Side-chain edits in a minibinder against a PTS subunit IIA

The target is the PTS lactose/cellobiose transporter subunit IIA from Erysipelotrichaceae.

Target sequence: MTKDELDMVSFGIIADAGDGKSYAFDALSAARKGDFGSCEALLAKARAAIEKGRRAQTDLLFAEMNGEHHEVNVLLVHSQDHLMDAMQTMDLVTELIVQIKEQKKLEKRVEELERRIEK

Starting binder sequence: SKTPLETAEELLELVRNGEETVESAIEILLEAIRENGQVRVSGEETKAIARILIEMARAAGEELSSLQLLRVALAIEEANFQ

Predicted starting complex, target first:
């Protein structure tokens, strides 16, 4: 793998991680609006983007194990930070969406009780 | 208004024509990214910008440094975060 090819893979990981993070936050926004259909579609896009980044990282590892030794540079290091950040963001957003769903369920029960009281 | 990708495409032609240096073109692109404001640069646009930068260096008989790419990545990340 040439230097330009390695840098392009590294830049691609940064780009894919960025998309994954962006889709994850968009999913959270959709969940807050009660649009769980869009939320699920956006979560799927987030997972797909993050998986592209993880696949690229795994391919670099396999190339190294097969004798394609590459020097670590600052761009590659930066790409790993973004991949880990996107993965952690996905985990946190998933937990927040669970909480939003519970909150929406509680809100509906409160509205039902309020209607019974008003007659 | 002009996207960072469109700016990168125009800068490539200027470098090919000898009207800009690679380093000057990168500085112009960085400023365009910072001035982009609220418009997110997508992952596909980000990858396209990187390919253009590599081609720009090649057109000038140069090799693009990983640091030059990192500067552009950081600018895009900062613009997208806001």
């Amino acid at each position: 793998m040439t230097k330009d090819e390695l840098d392009m893979v590294s830049f691609g990981i940064i780009a894919d991680a960025g998309d994954g993070k962006s889709y994850a936050f968009d999913a959270l926004s959709a969940a807050r609006k009660g649009d769980f259909g869009s939320c699920e579609a956006l979560l799927a896009k987030a997972r797909a983007a993050i998986e592209k980044g993880r696949r690229a990282q795994t391919d670099l590892l396999f190339a190294e194990m097969n004798g394609e030794h590459h020097e670590v540079n600052v761009l590659l290091v930066h790409s790993q930070d973004h991949l880990m950040d996107a993965m952690q963001t996905m985990d946190l957003v998933t937990e927040l969406i669970v909480q939003i769903k519970e909150q929406k369920k509680l809100e509906k029960r409160v509205e039902e009780l309020e209607r019974r009281i008003e007659k | 208004s002009k996207t960072p990708l469109e700016t990168a495409e125009e800068l490539l032609e200027l470098v090919r024509n000898g009207e800009e240096t690679v380093e000057s073109a990168i500085e112009i692109l960085l400023e365009a990214i910072r001035e982009n404001g609220q418009v997110r640069v997508s992952g596909e646009e980000t990858k396209a910008i990187a390919r253009i930068l590599i081609e720009m260096a090649r057109a000038a008989g140069e090799e693009l440094s990983s640091l030059q790419l990192l500067r552009v990545a950081l600018a895009i990340e900062e613009a997208n975060f806001q």

Every structure and binding outcome described here is computed rather than measured.

The first design pairs Ser65Asn with Leu69Glu on the binder and is predicted to be neutral for binding. Position 65 contributes little contact either way. Glu69 keeps leucine's packing against target Asp7, Phe11 and Leu75 and adds a salt bridge to Lys3, perhaps offset by repulsion from Asp7. The starting binder remains the current lead, since only improvements carry forward.

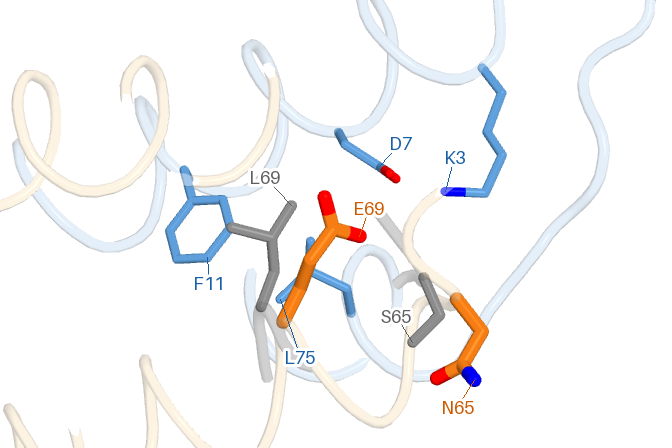
Leu69Glu and Ser65Asn near target Lys3, Asp7, Phe11 and Leu75, with old side chains gray, new ones orange and target residues blue. In every panel, a dashed line is a polar contact in that particular model; the discussion ignores those that don't recur across predictions.

Per the model, Ala50Leu with Leu74Gln probably impairs recognition of the target. Leu50 meets target Met8 and Phe11 as alanine does, and position 74 still only grazes target His78. Binder Arg51 loses Met8, which may reflect crowding, but the two edits cannot be separated here.

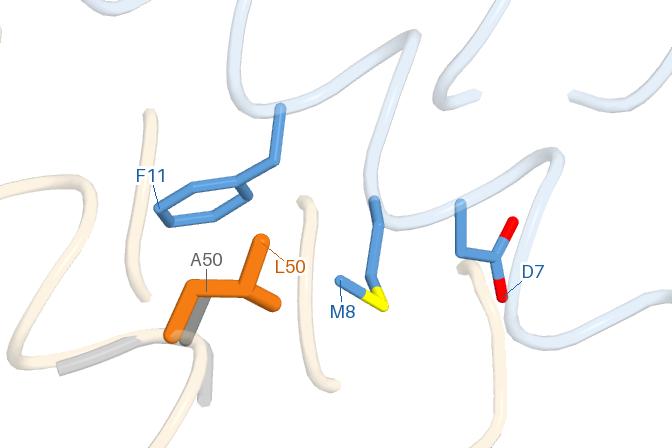
Ala50Leu beside target Asp7, Met8 and Phe11.

Gly43Phe and Thr46Ile on the binder send predicted binding far below the current lead. Gly43 normally makes a backbone hydrogen bond to target Asp19, while Thr46 rests on target Phe11 and Ala15. The edited binder cannot be placed reliably, suggesting too much bulk where the helices approach closely.

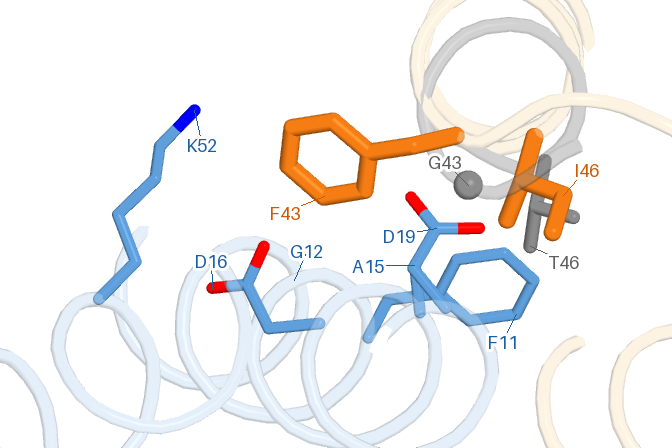
Gly43Phe and Thr46Ile near target Phe11, Ala15 and Asp19.

Ala50Leu with Ile54Val is computed to be strongly unfavorable for binding. Both positions still touch target Met8, but binder Arg51 loses that residue and binder Arg58 loses its salt bridge to target Asp4. Enlarging one side chain while shrinking another a turn away may shift how the helix sits.

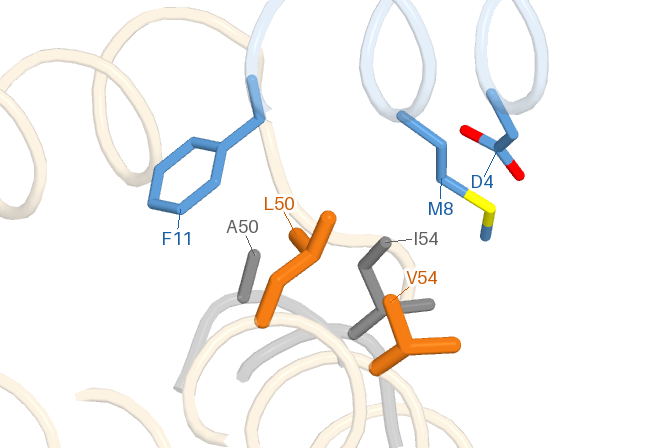
Ala50Leu and Ile54Val with target Asp4, Met8 and Phe11.

The model suggests that Glu63Val leaves recognition intact. Valine preserves this loop's contact with target Lys3 and removes a negative charge near target Asp4, so that repulsion apparently costs little.

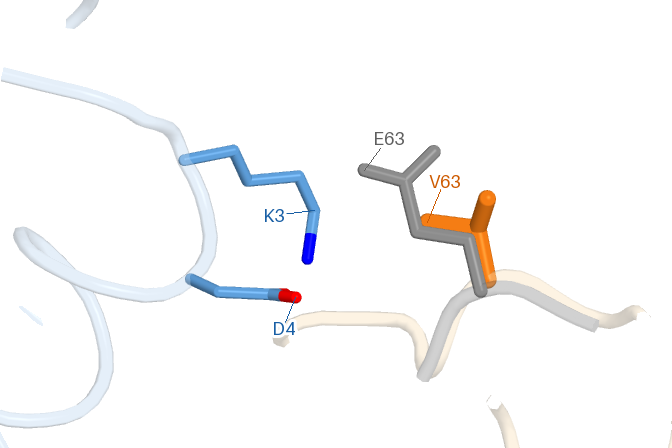
Glu63Val beside target Lys3 and Asp4.

With Glu63Ala and Glu77Gln, predicted binding is down against the current lead. Ala63 lets go of target Lys3. Glu77 packs against and hydrogen bonds to target His78 and His82, whereas Gln77 holds only His82. A carboxylate may suit the histidine pair better than an amide, though either edit could be responsible.

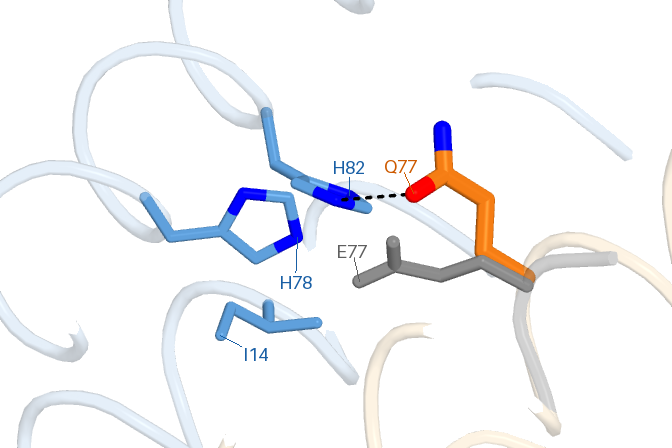
Glu77Gln with target Ile14, His78 and His82.

Arg40Lys with Ser66Met is predicted to be unfavorable. Lys40 keeps a hydrogen bond to target Ser22 but lacks arginine's salt bridge to Asp19. Met66 trades serine's hydrogen bonds to target Asp7 and Asn73 for packing on those residues and Leu75. The added packing seems not to repay the lost polar contacts.

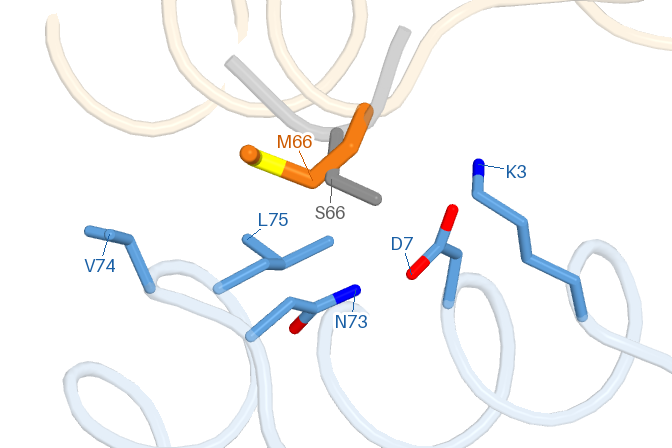
Ser66Met near target Asp7, Asn73 and Leu75.

In the model, Ala73Val with Leu74Asn probably weakens recognition. Val73 retains alanine's contacts with target Phe11 and Ile14, and Asn74 gains a hydrogen bond to target His78. However, binder Glu77 stops packing against that histidine, so the pair may disturb the fit of this helix.

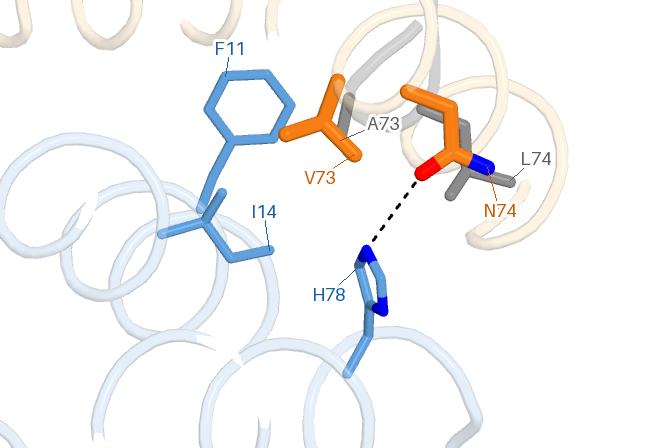
Ala73Val and Leu74Asn with target Phe11, Ile14 and His78.

Leu74Phe leaves computed binding level with the current lead. The ring lies against target His78, which leucine only brushes, but extra contact here appears to be worth little.

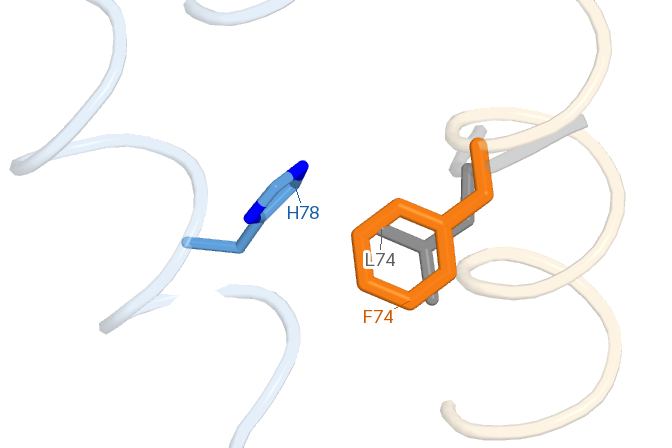
Leu74Phe beside target His78.

Ile54Met with Leu67Ala is predicted to be favorable for binding. The longer, flexible Met54 keeps target Met8 and also reaches Asp4, although binder Arg51 and Arg58 lose their respective contacts with those residues. Position 67 has no lasting target contact before or after. Met54 is thus the more obvious explanation, but it is not tested alone. Both edits carry forward into the current lead.

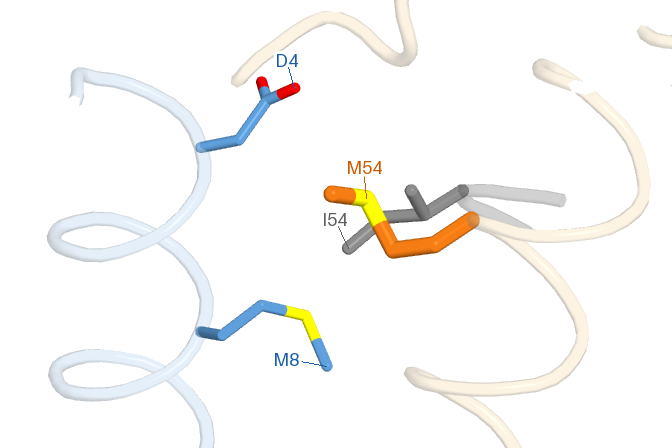
Ile54Met with target Asp4 and Met8.

Per the model, Ala50Glu with Leu64Glu probably impairs recognition severely. No dependable complex emerges. In the current lead, Ala50 sits against target Met8 and Phe11, and the Leu64 backbone bonds to target Lys3. Burying a charge against that nonpolar pair is a plausible cause, though Glu64 may contribute.

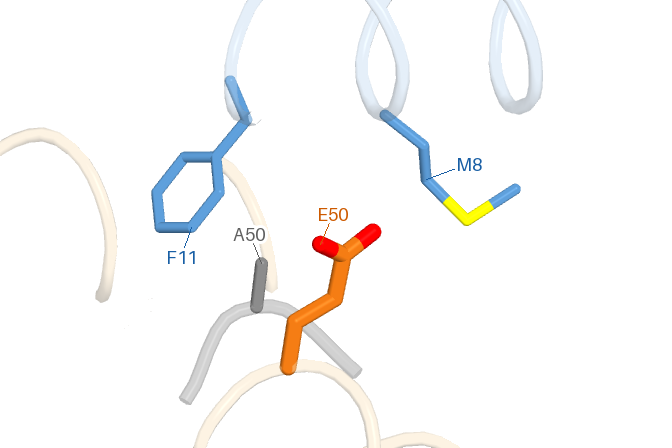
Ala50Glu near target Met8 and Phe11.

Ala50Leu alone puts predicted binding far below the current lead. Leucine still touches target Met8 and Phe11, yet binder Leu64 loses its bond to target Lys3, and binder Phe81 loses contact with target Lys21. Losses so far apart suggest that the larger side chain props the binder away from the surface.

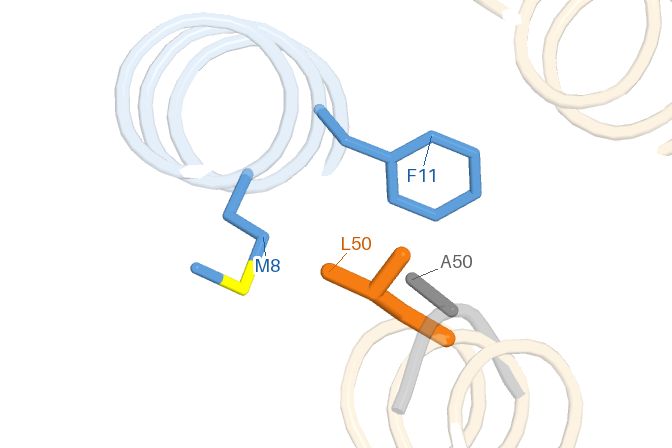
Ala50Leu with target Met8 and Phe11.

Ser42Arg with Ser66Tyr is computed to be strongly unfavorable. Ser42 only skims target Asp19, while Arg42 reaches target Tyr23. Tyr66 replaces serine's hydrogen bonds to target Asp7 and Asn73 with packing, and also contacts Leu75 and bonds to its backbone. Meanwhile, binder Lys47, Met54 and Leu64 lose contacts with target Ala15, Asp4 and Lys3, respectively. The larger residues may win their contacts at the expense of the overall fit.

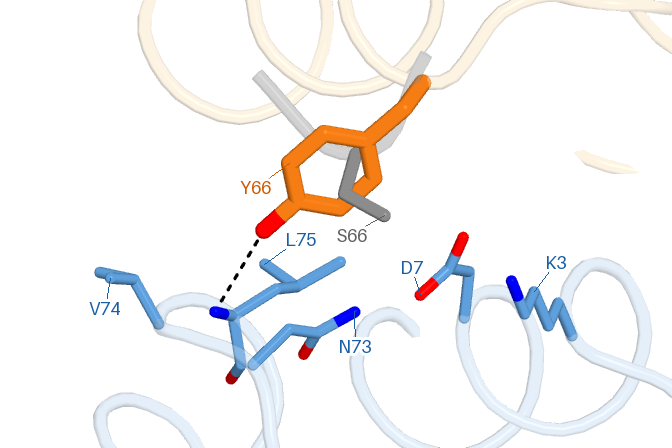
Ser66Tyr near target Asp7, Asn73 and Leu75.

The model indicates that Met54Phe with Ala73Leu greatly harms recognition. Met54 lies against target Asp4 and Met8, and Ala73 against target Phe11. With both enlarged, the binder has no trustworthy placement, possibly because one or both sites lack room.

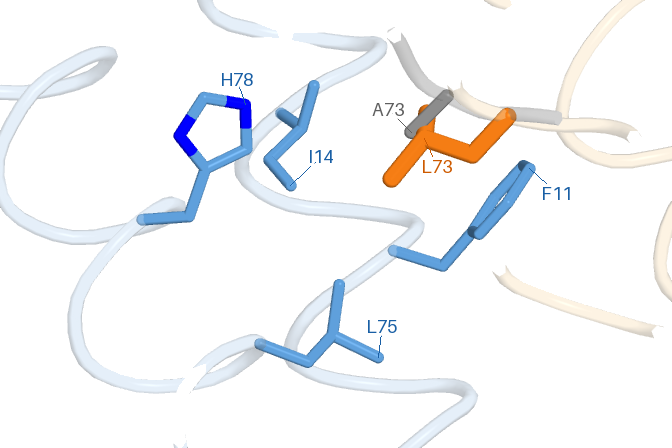
Ala73Leu among target Phe11, Ile14, Leu75 and His78.

Arg40His and Leu69Ile take predicted binding sharply down from the current lead. The shorter, usually uncharged His40 hardly reaches target Asp19 and Ser22, giving up arginine's salt bridge and hydrogen bond. Ile69 keeps target Asp7, Phe11 and Leu75. The contacts point toward position 40, but a cost from isoleucine's branching cannot be excluded.

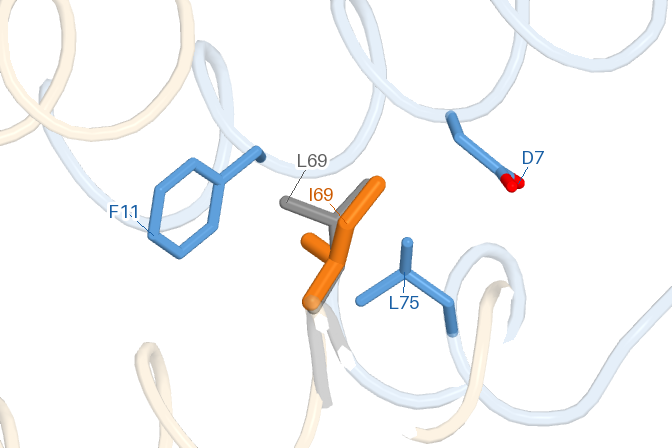
Leu69Ile with target Asp7, Phe11 and Leu75.

Ile76Arg is predicted to be favorable for binding. Isoleucine makes no consistent target contact, whereas arginine forms a salt bridge with target Asp19 and a hydrogen bond to the Ala15 backbone. Binder Ser66, Val72 and Ala73 also gain packing on target Leu75, Phe11 and Ile14, respectively. Arginine's reach and charge, with this added packing, apparently outweigh hydrogen bonds lost at binder Arg40, Leu64 and Ser66. This design becomes the current lead.

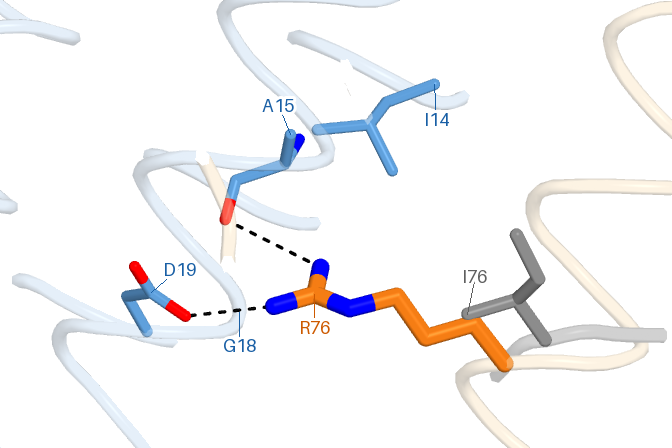
Ile76Arg near target Ile14, Ala15, Gly18 and Asp19.

Per the model, Glu63Arg probably leaves recognition unchanged. Glu63 has no stable target partner in the current lead, and Arg63 forms a salt bridge with target Asp4. As with valine earlier, charge at this loop position seems to matter little, and the edit is not kept.

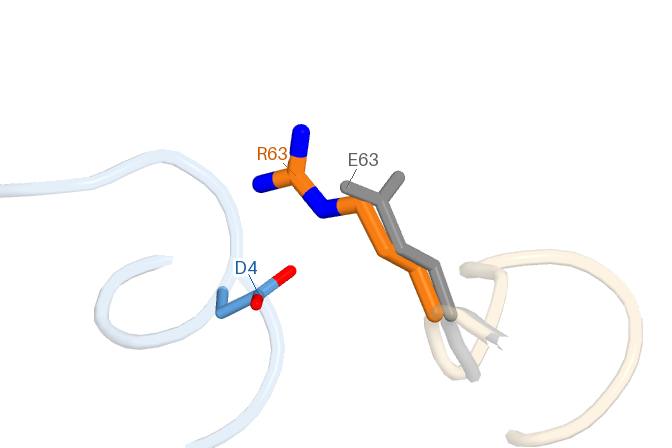
Glu63Arg beside target Asp4.

With Gly43His, computed binding falls far below the current lead. No reliable complex is found. Glycine probably lets the backbone come close enough to bond to target Asp19, leaving no space for a ring, which also fits the earlier design containing Phe43.

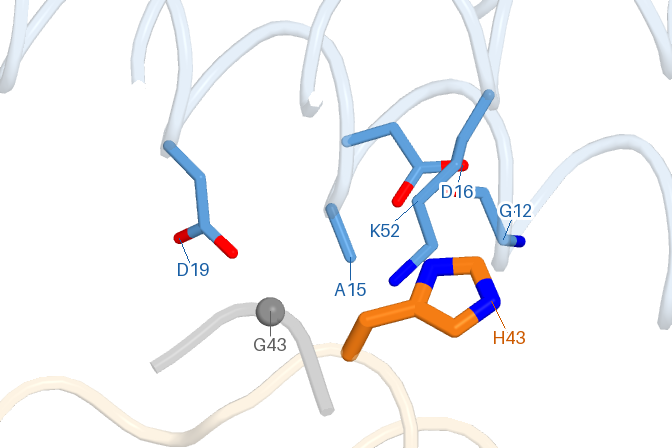
Gly43His near target Gly12, Ala15, Asp16 and Asp19.

Ala73Phe is predicted to be strongly unfavorable. Alanine's methyl group nestles against target Phe11 and Ile14, and with phenylalanine the model cannot settle on a bound arrangement. A tight space would explain this and agrees with the paired designs containing Val73 or Leu73.

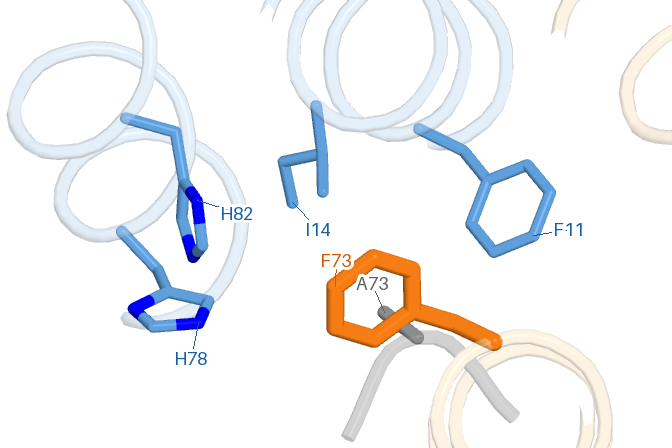
Ala73Phe among target Phe11, Ile14, His78 and His82.

The best design overall carries Ile54Met, Leu67Ala and Ile76Arg. Its complex is modelled with confidence, and it is predicted to bind far better than the starting binder.

Final binder sequence: SKTPLETAEELLELVRNGEETVESAIEILLEAIRENGQVRVSGEETKAIARILMEMARAAGEELSSAQLLRVALAREEANFQ

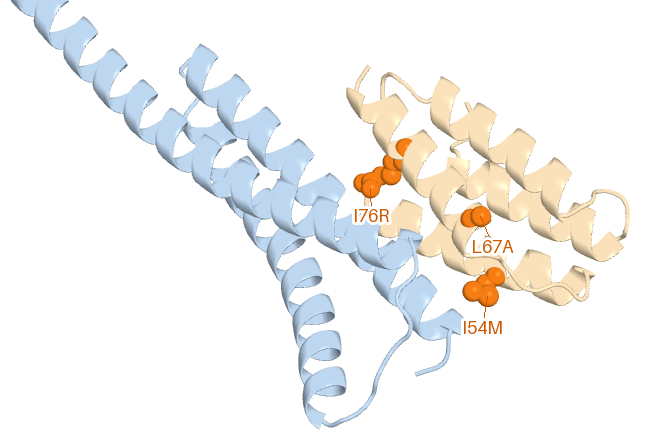
The final complex, with the target pale blue, the binder pale orange and side chains that differ from the start as orange spheres.

The predictions favor a binder that fits closely over the target's nonpolar patch of Met8, Phe11, Ile14, Ala15 and Leu75. Binder Thr46, Met54, Leu69, Leu70 and Val72 supply medium-sized packing groups, while Gly43, Ala50 and Ala73 do best kept small. Serine also appears preferable at 66, although its replacements occur only in pairs.

Around that patch, the predictions favor complementary polar side chains on the binder: Arg76 for target Asp19, Arg40 for target Ser22 and now Asp26, Lys47 for target Asp16, Glu44 for target Lys52, and Glu77 for target His78 and His82. They offer little reward for extra contacts at binder positions 63 and 74. Above all, they argue against bulk at 43, 50 and 73, and probably against charge at 50.